# Fitting a helical minibinder to TetR

A protein surface that mixes charged side chains, hydrophobic patches and exposed backbone poses an awkward chemical problem. A binder has to cover the nonpolar parts while supplying partners for the polar groups that it shields from water. Here the surface belongs to TetR from Leuconostoc, and the binder is a 94-residue minibinder that meets it with two helices.

Target sequence: MDRRQNKTQAQIKAVFVTLLAEMPIEKITVSRIADLANINRGTFYRHYKDVYDLHDQVLSDLMTDMTQIFKATYPSESTYHDDFKTLSYLLVTYIEQHKSTVAVLLNHPQAGAQAFRQVKRAFIQKVLLLEKDRPNNIPSLVEIDFIVSGIMGLVTDYVSQQLTLTADELYEEIYRLLQKF

Starting binder sequence: SQDERDEARLEAEYQAAVNPYDAVEREIGGLLRAIRREAESGEPGAPARIAALRRRLSRALEELPALYGDESAAYKRHARRVRENERRELERRQ

Predicted structure:
Amino acid sequence: MDRRQNKTQAQIKAVFVTLLAEMPIEKITVSRIADLANINRGTFYRHYKDVYDLHDQVLSDLMTDMTQIFKATYPSESTYHDDFKTLSYLLVTYIEQHKSTVAVLLNHPQAGAQAFRQVKRAFIQKVLLLEKDRPNNIPSLVEIDFIVSGIMGLVTDYVSQQLTLTADELYEEIYRLLQKF
Amino acid sequence: SQDERDEARLEAEYQAAVNPYDAVEREIGGLLRAIRREAESGEPGAPARIAALRRRLSRALEELPALYGDESAAYKRHARRVRENERRELERRQ
Repeated sequence: MDRRQNKTQAQIKAVFVTLLAEMPIEKITVSRIADLANINRGTFYRHYKDVYDLHDQVLSDLMTDMTQIFKATYPSESTYHDDFKTLSYLLVTYIEQHKSTVAVLLNHPQAGAQAFRQVKRAFIQKVLLLEKDRPNNIPSLVEIDFIVSGIMGLVTDYVSQQLTLTADELYEEIYRLLQKF
Repeated sequence: SQDERDEARLEAEYQAAVNPYDAVEREIGGLLRAIRREAESGEPGAPARIAALRRRLSRALEELPALYGDESAAYKRHARRVRENERRELERRQ
């Protein structure tokens, strides 16, 4: 892929995230994004079909980044509880670095609920794939669903400021939850 | 209206794309429960049966990415039609 096309996509996404923090997605237009990104509308359409396609790509980027964190830090042995310390730290660090993006994706009324369901499915799939490779481990789909749902709920409340926690406190709570499993 | 019929057709296509994913997910859940039952049984043949179940589990897990992609594409087509219909309705009221 051309380095200039990658830079252009990153610029479009950055403008989009800024606009999402200020207004609902229904009010964001291709013309507004193009103006703020200093591109023409044709350049936008070379990369995305519409604003909602851009939204989906931003969500996909978050999923890719978070599943890479899971893959890189997920414990290979169930007896090492400290292994979840790194996972928890990197997840919270990532959430904090992308807090506004995560918050606006979760605040989308109807499409957000559907996107949240598909994000949850993707995380559960990744955890199942990682658990099947751990020796002598018999994962429970219900337990995985519970943990993933719980962490996604905590992240939702954190980025929506319904939890009055610091990032360090969120990390500690997530780590404590992961030790119970 | 034609807009309503098109929207309903794409919703049905989305639901049809969801069914294969849900079926494989149910199979995975069943396989995991079967593996747990074998592990708890203590029977001499359990290790061999667990190995067979894990191979089926791996095959089922390999199916999910393509099914997820199909579902996601169908969802996006339906969601775009809904948004287009809402925009056209708003324009008619102005």

All structures and binding outcomes here come from computational prediction, and none has been measured.

At the start, binder helix 1 sets Tyr21 against TetR Arg121, Leu32 against TetR Leu141 and Ile35 against TetR Ile138. On helix 2, Leu61, Tyr68, Tyr75 and Arg83 meet TetR Leu128, Gln118, Gln114 and Tyr52, respectively. Each design mutates the running best binder and is compared with it, and mutations carry forward only when predicted affinity rises.

## The central face and its borders

The first design, Leu64→Asp, has lower predicted affinity than the start. Binder Leu64, on helix 2, has no consistent target contact, yet the aspartate variant cannot be placed confidently on TetR. Direct contacts do not explain this. Aspartate is charged and a poor helix former, so it may disturb the binder's own structure.

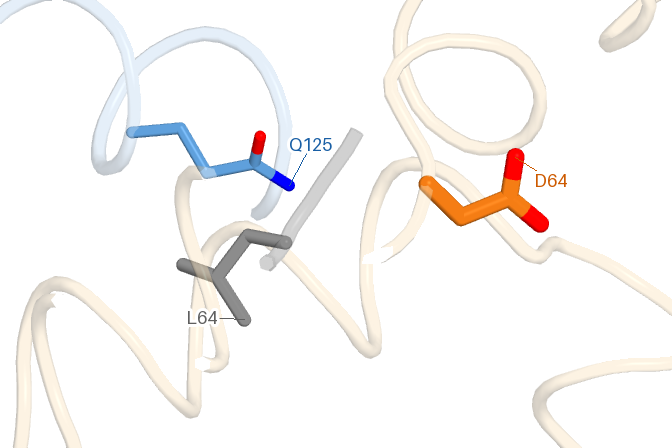
Leu64→Asp is overlaid on the earlier pose near TetR Gln125, with the old side chain gray, the new one orange and the target blue. Here and below, any dashes link polar atoms that lie close in one sampled model; some don't hold up in repeat predictions, and the text doesn't count them.

With Ile28→Asn/Leu64→Ser, predicted affinity is also lower. Neither Ile28 on binder helix 1 nor Leu64 steadily engages the target, and the variant's binding geometry is uncertain. Both polar replacements at position 64 are consistent with a need for a hydrophobic residue, although this design cannot separate that effect from the change at 28.

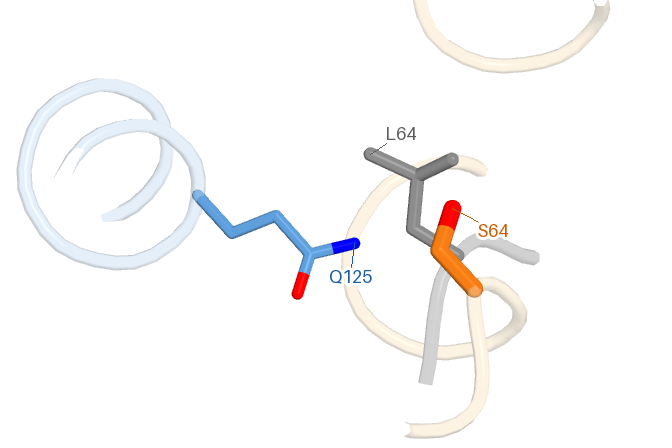
Leu64→Ser is shown beside TetR Gln125.

Tyr14→His/Glu71→Gln lowers predicted affinity. Beforehand, Tyr14 on binder helix 1 only grazes TetR Gln114, and Glu71 on helix 2 has no regular partner. Afterward there is no reliable arrangement to inspect, and either the smaller ring or the lost charge could be responsible.

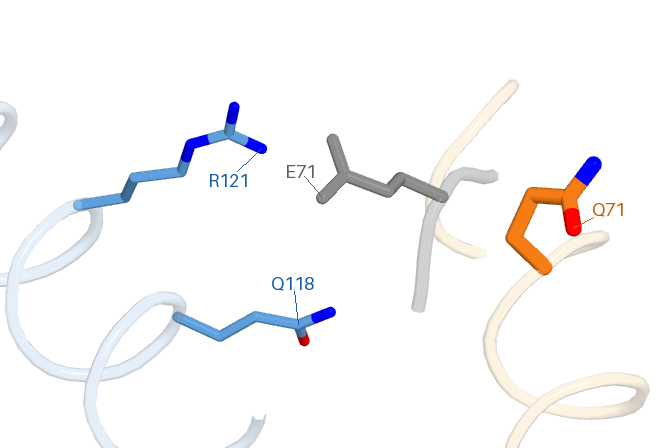
Glu71→Gln is superimposed on the earlier pose with TetR Gln118 and Arg121.

For Arg54→Val, predicted affinity comes out lower. This helix 2 arginine makes marginal contact with TetR Lys132, and the valine variant has no well-defined placement. So light a contact explains little, though valine gives up reach, charge and hydrogen-bond donors, and its branching suits a helix less well.

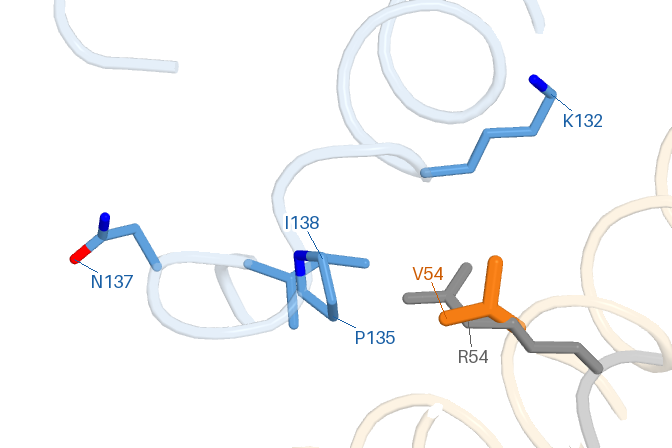
Arg54→Val appears with TetR Lys132, Pro135, Asn137 and Ile138.

Tyr14→Ser gives lower predicted affinity, leaving the start as the running best. The tyrosine's glancing contact with TetR Gln114 gives way to a complex that cannot be modelled with confidence. This single mutation shows that position 14 matters in this background, perhaps because the ring supports local packing that serine cannot.

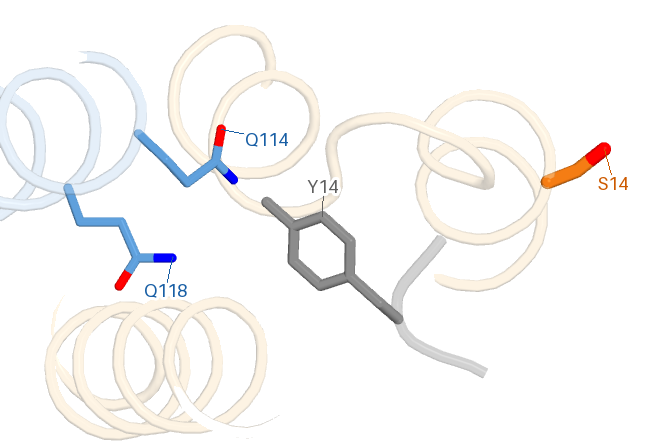
Tyr14→Ser is laid onto the earlier pose beside TetR Gln114 and Gln118.

## The two ends of the interface

Arg83→Trp raises predicted affinity and becomes the running best. The arginine, late in binder helix 2, lies against TetR Tyr52, whereas the tryptophan rests on TetR Ile25. A broad indole ring plausibly suits this hydrophobic patch better than a charged side chain. The binder also shifts: its Tyr68 gains a hydrogen bond to the backbone of TetR Gln118, while its Glu71 hydrogen-bonds to that glutamine and contacts TetR Arg121. The benefit may therefore be spread across the interface.

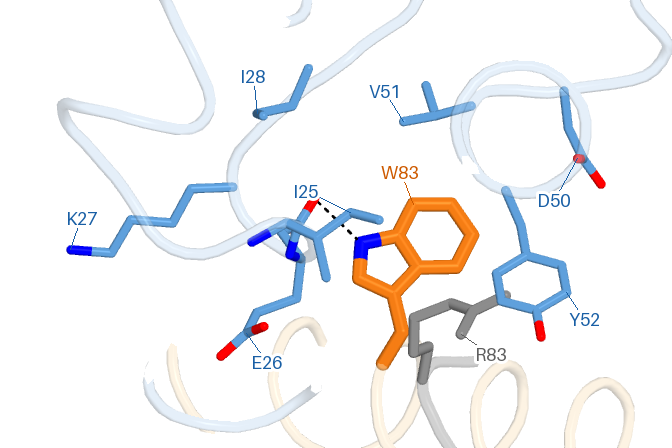
Arg83→Trp is shown among TetR Ile25, Glu26, Lys27, Asp50 and Tyr52.

Predicted affinity is far lower with Tyr14→Ser/Glu86→Lys. In the running best, binder Tyr14 brushes TetR Gln114, Arg117 and Gln118, and Glu86 on helix 2 sits against the like-charged TetR Glu26. Reversing that charge looks attractive, but the variant yields no trustworthy complex. Since Tyr14→Ser is unfavorable by itself in the starting design, the lysine's contribution remains unknown.

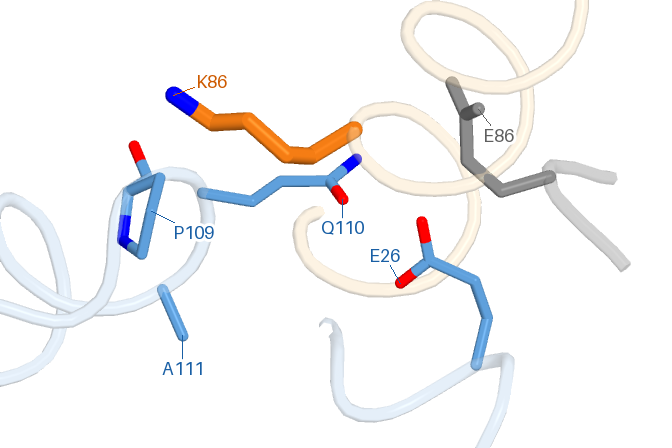
Glu86→Lys is overlaid on the earlier pose near TetR Glu26, Pro109, Gln110 and Ala111.

The Glu25→Asn/Arg36→Ser design has much lower predicted affinity. Both positions lie on binder helix 1, where Glu25 contacts TetR Leu141 and Arg36 lies along TetR Ile138, hydrogen-bonding to its backbone. The variant's placement is unresolved. The shorter side chains may fail to reach these partners, but their effects cannot be told apart.

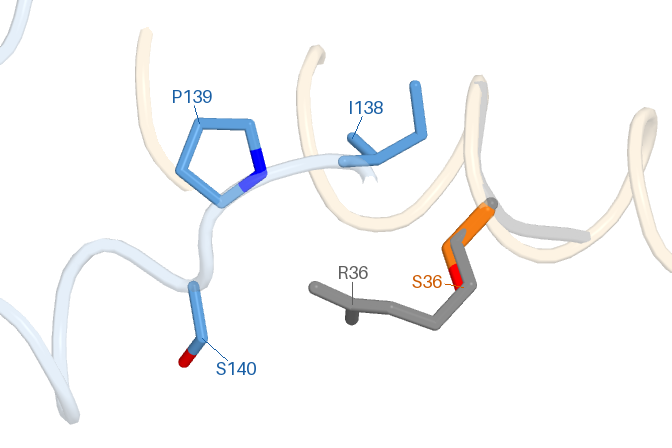
Arg36→Ser is drawn with TetR Ile138, Pro139 and Ser140.

Arg36→Phe lowers predicted affinity. Phenylalanine keeps only a faint contact with TetR Ile138 and cannot replace arginine's hydrogen bond. Binder Arg54 also loses a hydrogen bond to the backbone of TetR Asn137. Loops often leave backbone carbonyls exposed, so this one probably rewards a flexible donor more than hydrophobic bulk at position 36.

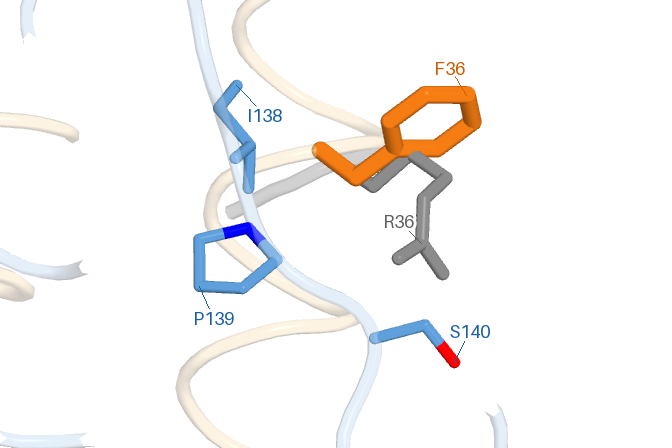
Arg36→Phe is drawn beside TetR Ile138, Pro139 and Ser140.

## Along the target helix from Gln114 to Gln125

With Ser72→Asn, predicted affinity is higher, and the mutation joins Trp83 in the running best. On binder helix 2, serine scarcely reaches TetR Gln118, while the longer asparagine settles against it. Binder Tyr21 gains a hydrogen bond to TetR Gln125, although binder Glu71 loses its hydrogen bond to TetR Gln118 and its packing against TetR Arg121. The closer fit and the new bond appear to outweigh those losses.

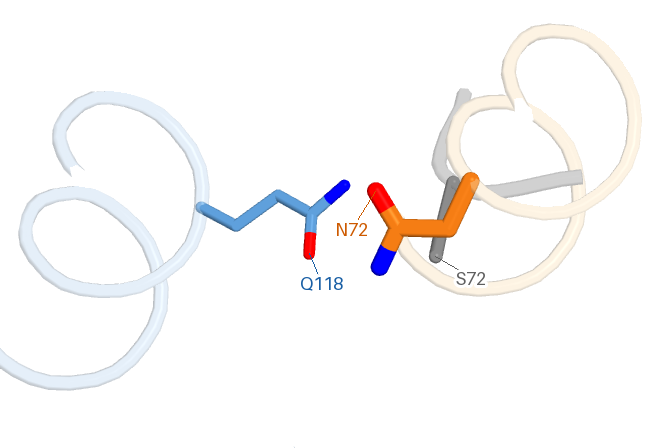
Ser72→Asn is shown next to TetR Gln118.

Val18→Trp leads to lower predicted affinity. The helix 1 valine skims TetR Arg117 and Arg121, and the much larger tryptophan merely skims the latter. Binder Tyr14 and Tyr21 lose their hydrogen bonds to TetR Gln114 and Gln125, and binder Asp22 loses its salt bridge to TetR Arg121. Binder Arg36 gains a salt bridge to TetR Glu143, and binder Trp83 a contact with TetR Gln110, apparently without compensating. The added bulk may unsettle the polar contacts nearby.

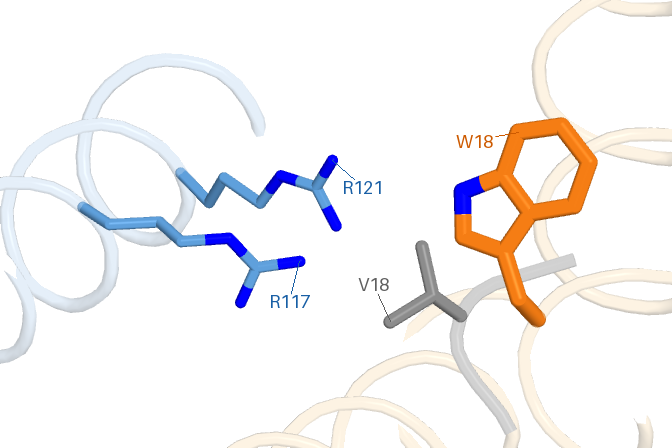
Val18→Trp appears with TetR Arg117 and Arg121.

For Tyr21→Phe/Glu71→Pro, predicted affinity is far lower. In the running best, binder Tyr21 leans on TetR Arg121 and hydrogen-bonds to TetR Gln125, while binder Glu71 forms salt bridges with TetR Arg117 and Arg121. No dependable binding mode emerges for the variant. Phenylalanine lacks the hydroxyl, and proline both removes the charge and tends to break a helix, so any of these changes could contribute.

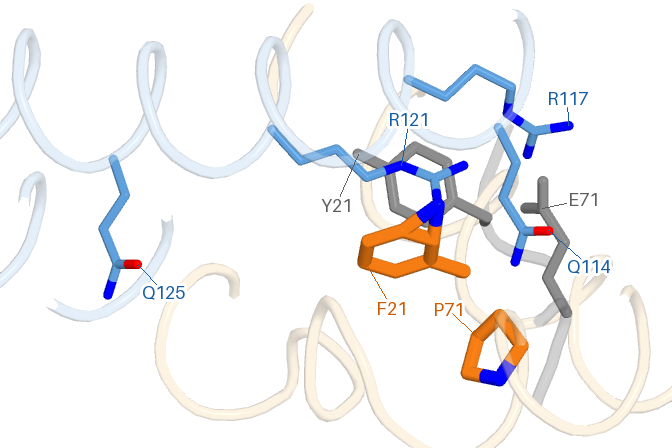
Tyr21→Phe/Glu71→Pro is shown with TetR Gln114, Arg117, Arg121 and Gln125.

## The flanks and rim of the site

Arg36→Leu/Glu86→Asn sends predicted affinity much lower. Leucine cannot make arginine's hydrogen bond to the backbone of TetR Ile138, while asparagine removes the binder's negative charge beside TetR Glu26. The resulting complex is too uncertain to assign new contacts. The outcome fits a preference for arginine at 36, but does not isolate the change at 86.

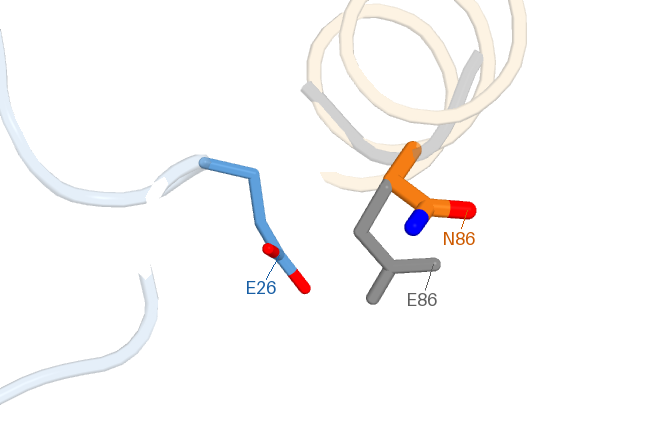
Glu86→Asn is superimposed on the earlier pose beside TetR Glu26.

Predicted affinity is far lower for Glu25→Val. In this background, both glutamate and valine make only slight contact with TetR Leu141, but the mutation costs binder Tyr21 its hydrogen bond to TetR Gln125. The contacts do not fully explain so large an effect. A branched residue one turn from binder Tyr21 might alter how helix 1 sits.

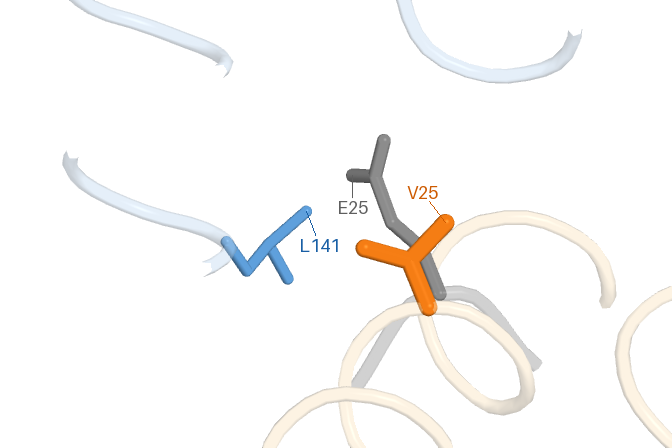
Glu25→Val is drawn next to TetR Leu141.

Trp83→Val also gives much lower predicted affinity. Tryptophan spans TetR Ile25 and Tyr52 in the running best, whereas valine meets TetR Glu26. Binder Leu61 gains contact with TetR Gln125, but binder Tyr21, Asp22 and Tyr68 lose their polar links to TetR Gln125, Arg121 and Gln118, respectively. Taken with the arginine comparison, this suggests that position 83 needs a large, flat surface as well as hydrophobicity.

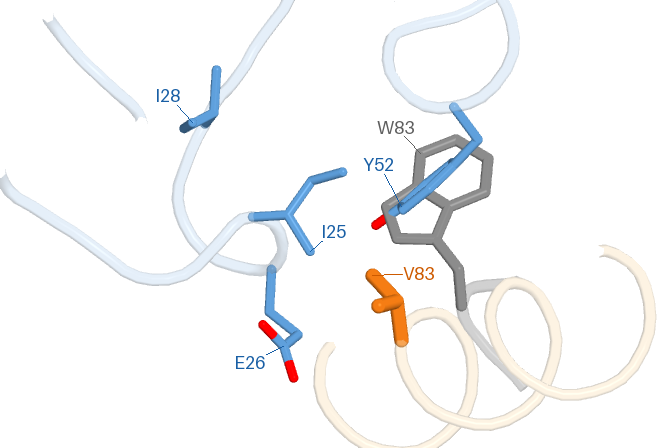
Trp83→Val is shown among TetR Ile25, Glu26, Ile28 and Tyr52.

Ala39→Gln has higher predicted affinity and is carried forward. Alanine, late in binder helix 1, hardly reaches TetR Ile138. Glutamine hydrogen-bonds to the target backbone at Arg134, Pro135, Asn137 and Ile138, and nestles against TetR Asn136 and Ile138. Its amide can both donate and accept hydrogen bonds, which likely suits an open loop. Nearby, binder Arg36 gains a salt bridge to TetR Glu143, binder Glu25 closes on TetR Leu141, and binder Leu32 trades contact with TetR Pro139 for Ile138.

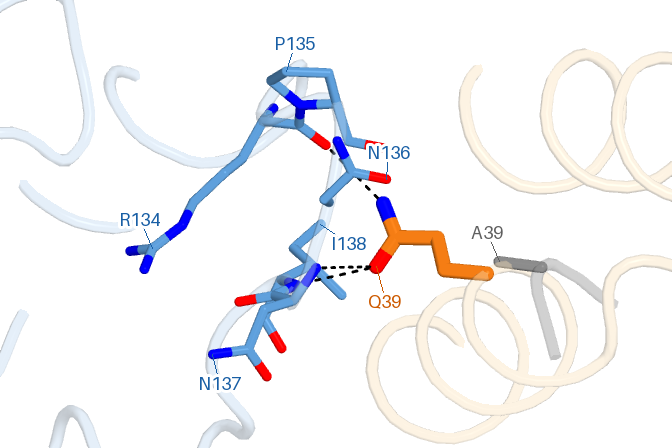
Ala39→Gln appears with the TetR loop from Arg134 to Ile138.

With Val18→Ile/Tyr75→Gly, predicted affinity is higher, and both mutations are kept. Isoleucine, like valine, only brushes TetR Arg117 and Arg121. On helix 2, glycine retains little of the tyrosine's contact with TetR Gln114. Binder Glu71 gains packing against TetR Arg121, while binder Tyr14 loses its hydrogen bond to TetR Gln114. These contacts do not clearly explain the gain. Removing the ring might let the helices settle differently, but neither mutation can be credited alone.

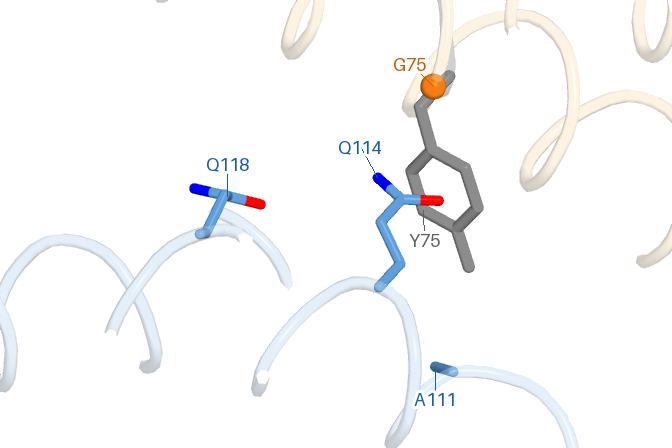
Tyr75→Gly is shown with TetR Ala111, Gln114 and Gln118.

## The interface as a whole

The overall best design carries Val18→Ile/Ala39→Gln/Ser72→Asn/Tyr75→Gly/Arg83→Trp. Its predicted affinity is far higher than that of the start, and its interface is modelled with confidence.

Final binder sequence: SQDERDEARLEAEYQAAINPYDAVEREIGGLLRAIRREQESGEPGAPARIAALRRRLSRALEELPALYGDENAAGKRHARRVWENERRELERRQ

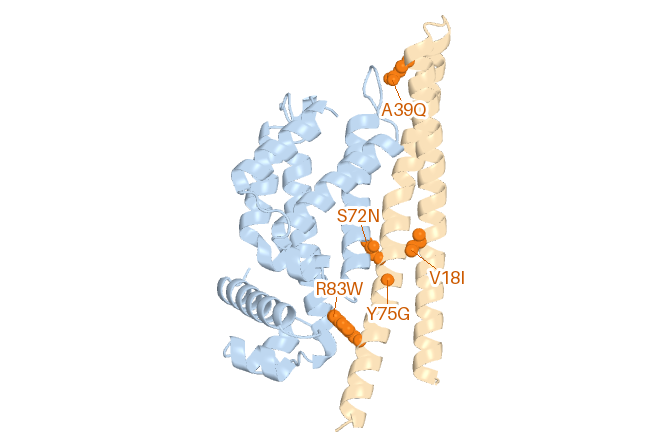
The final complex shows TetR in pale blue and the binder in pale orange, with side chains that differ from the start as orange spheres.

The predictions favor a different chemistry in each region of the site. At one end, they favor a large aromatic at binder position 83, where tryptophan covers TetR Ile25, Tyr52 and His55, with binder Arg80 pairing with TetR Asp56 nearby. At the other, they favor long hydrogen-bonding side chains, with binder Arg36, Gln39 and Arg54 engaging the target backbone between Lys132 and Ile138.

Between these ends, binder Ile28, Leu32, Ile35 and Leu61 provide hydrophobic cover for TetR Leu128, Leu129, Ile138 and Leu141. The polar stretch of TetR Gln118, Arg121 and Gln125 is matched by the binder's hydrogen-bonding tyrosines at 21 and 68, its acidic residues at 22 and 71, and its asparagine at 72.

The predictions also favor keeping binder Tyr14, Glu25 and Leu64, even in designs where their target contacts look sparse. The binder changes to avoid are tryptophan at 18, aspartate at 64, a small or charged residue at 83, and nonpolar replacements for the arginines that face the loop.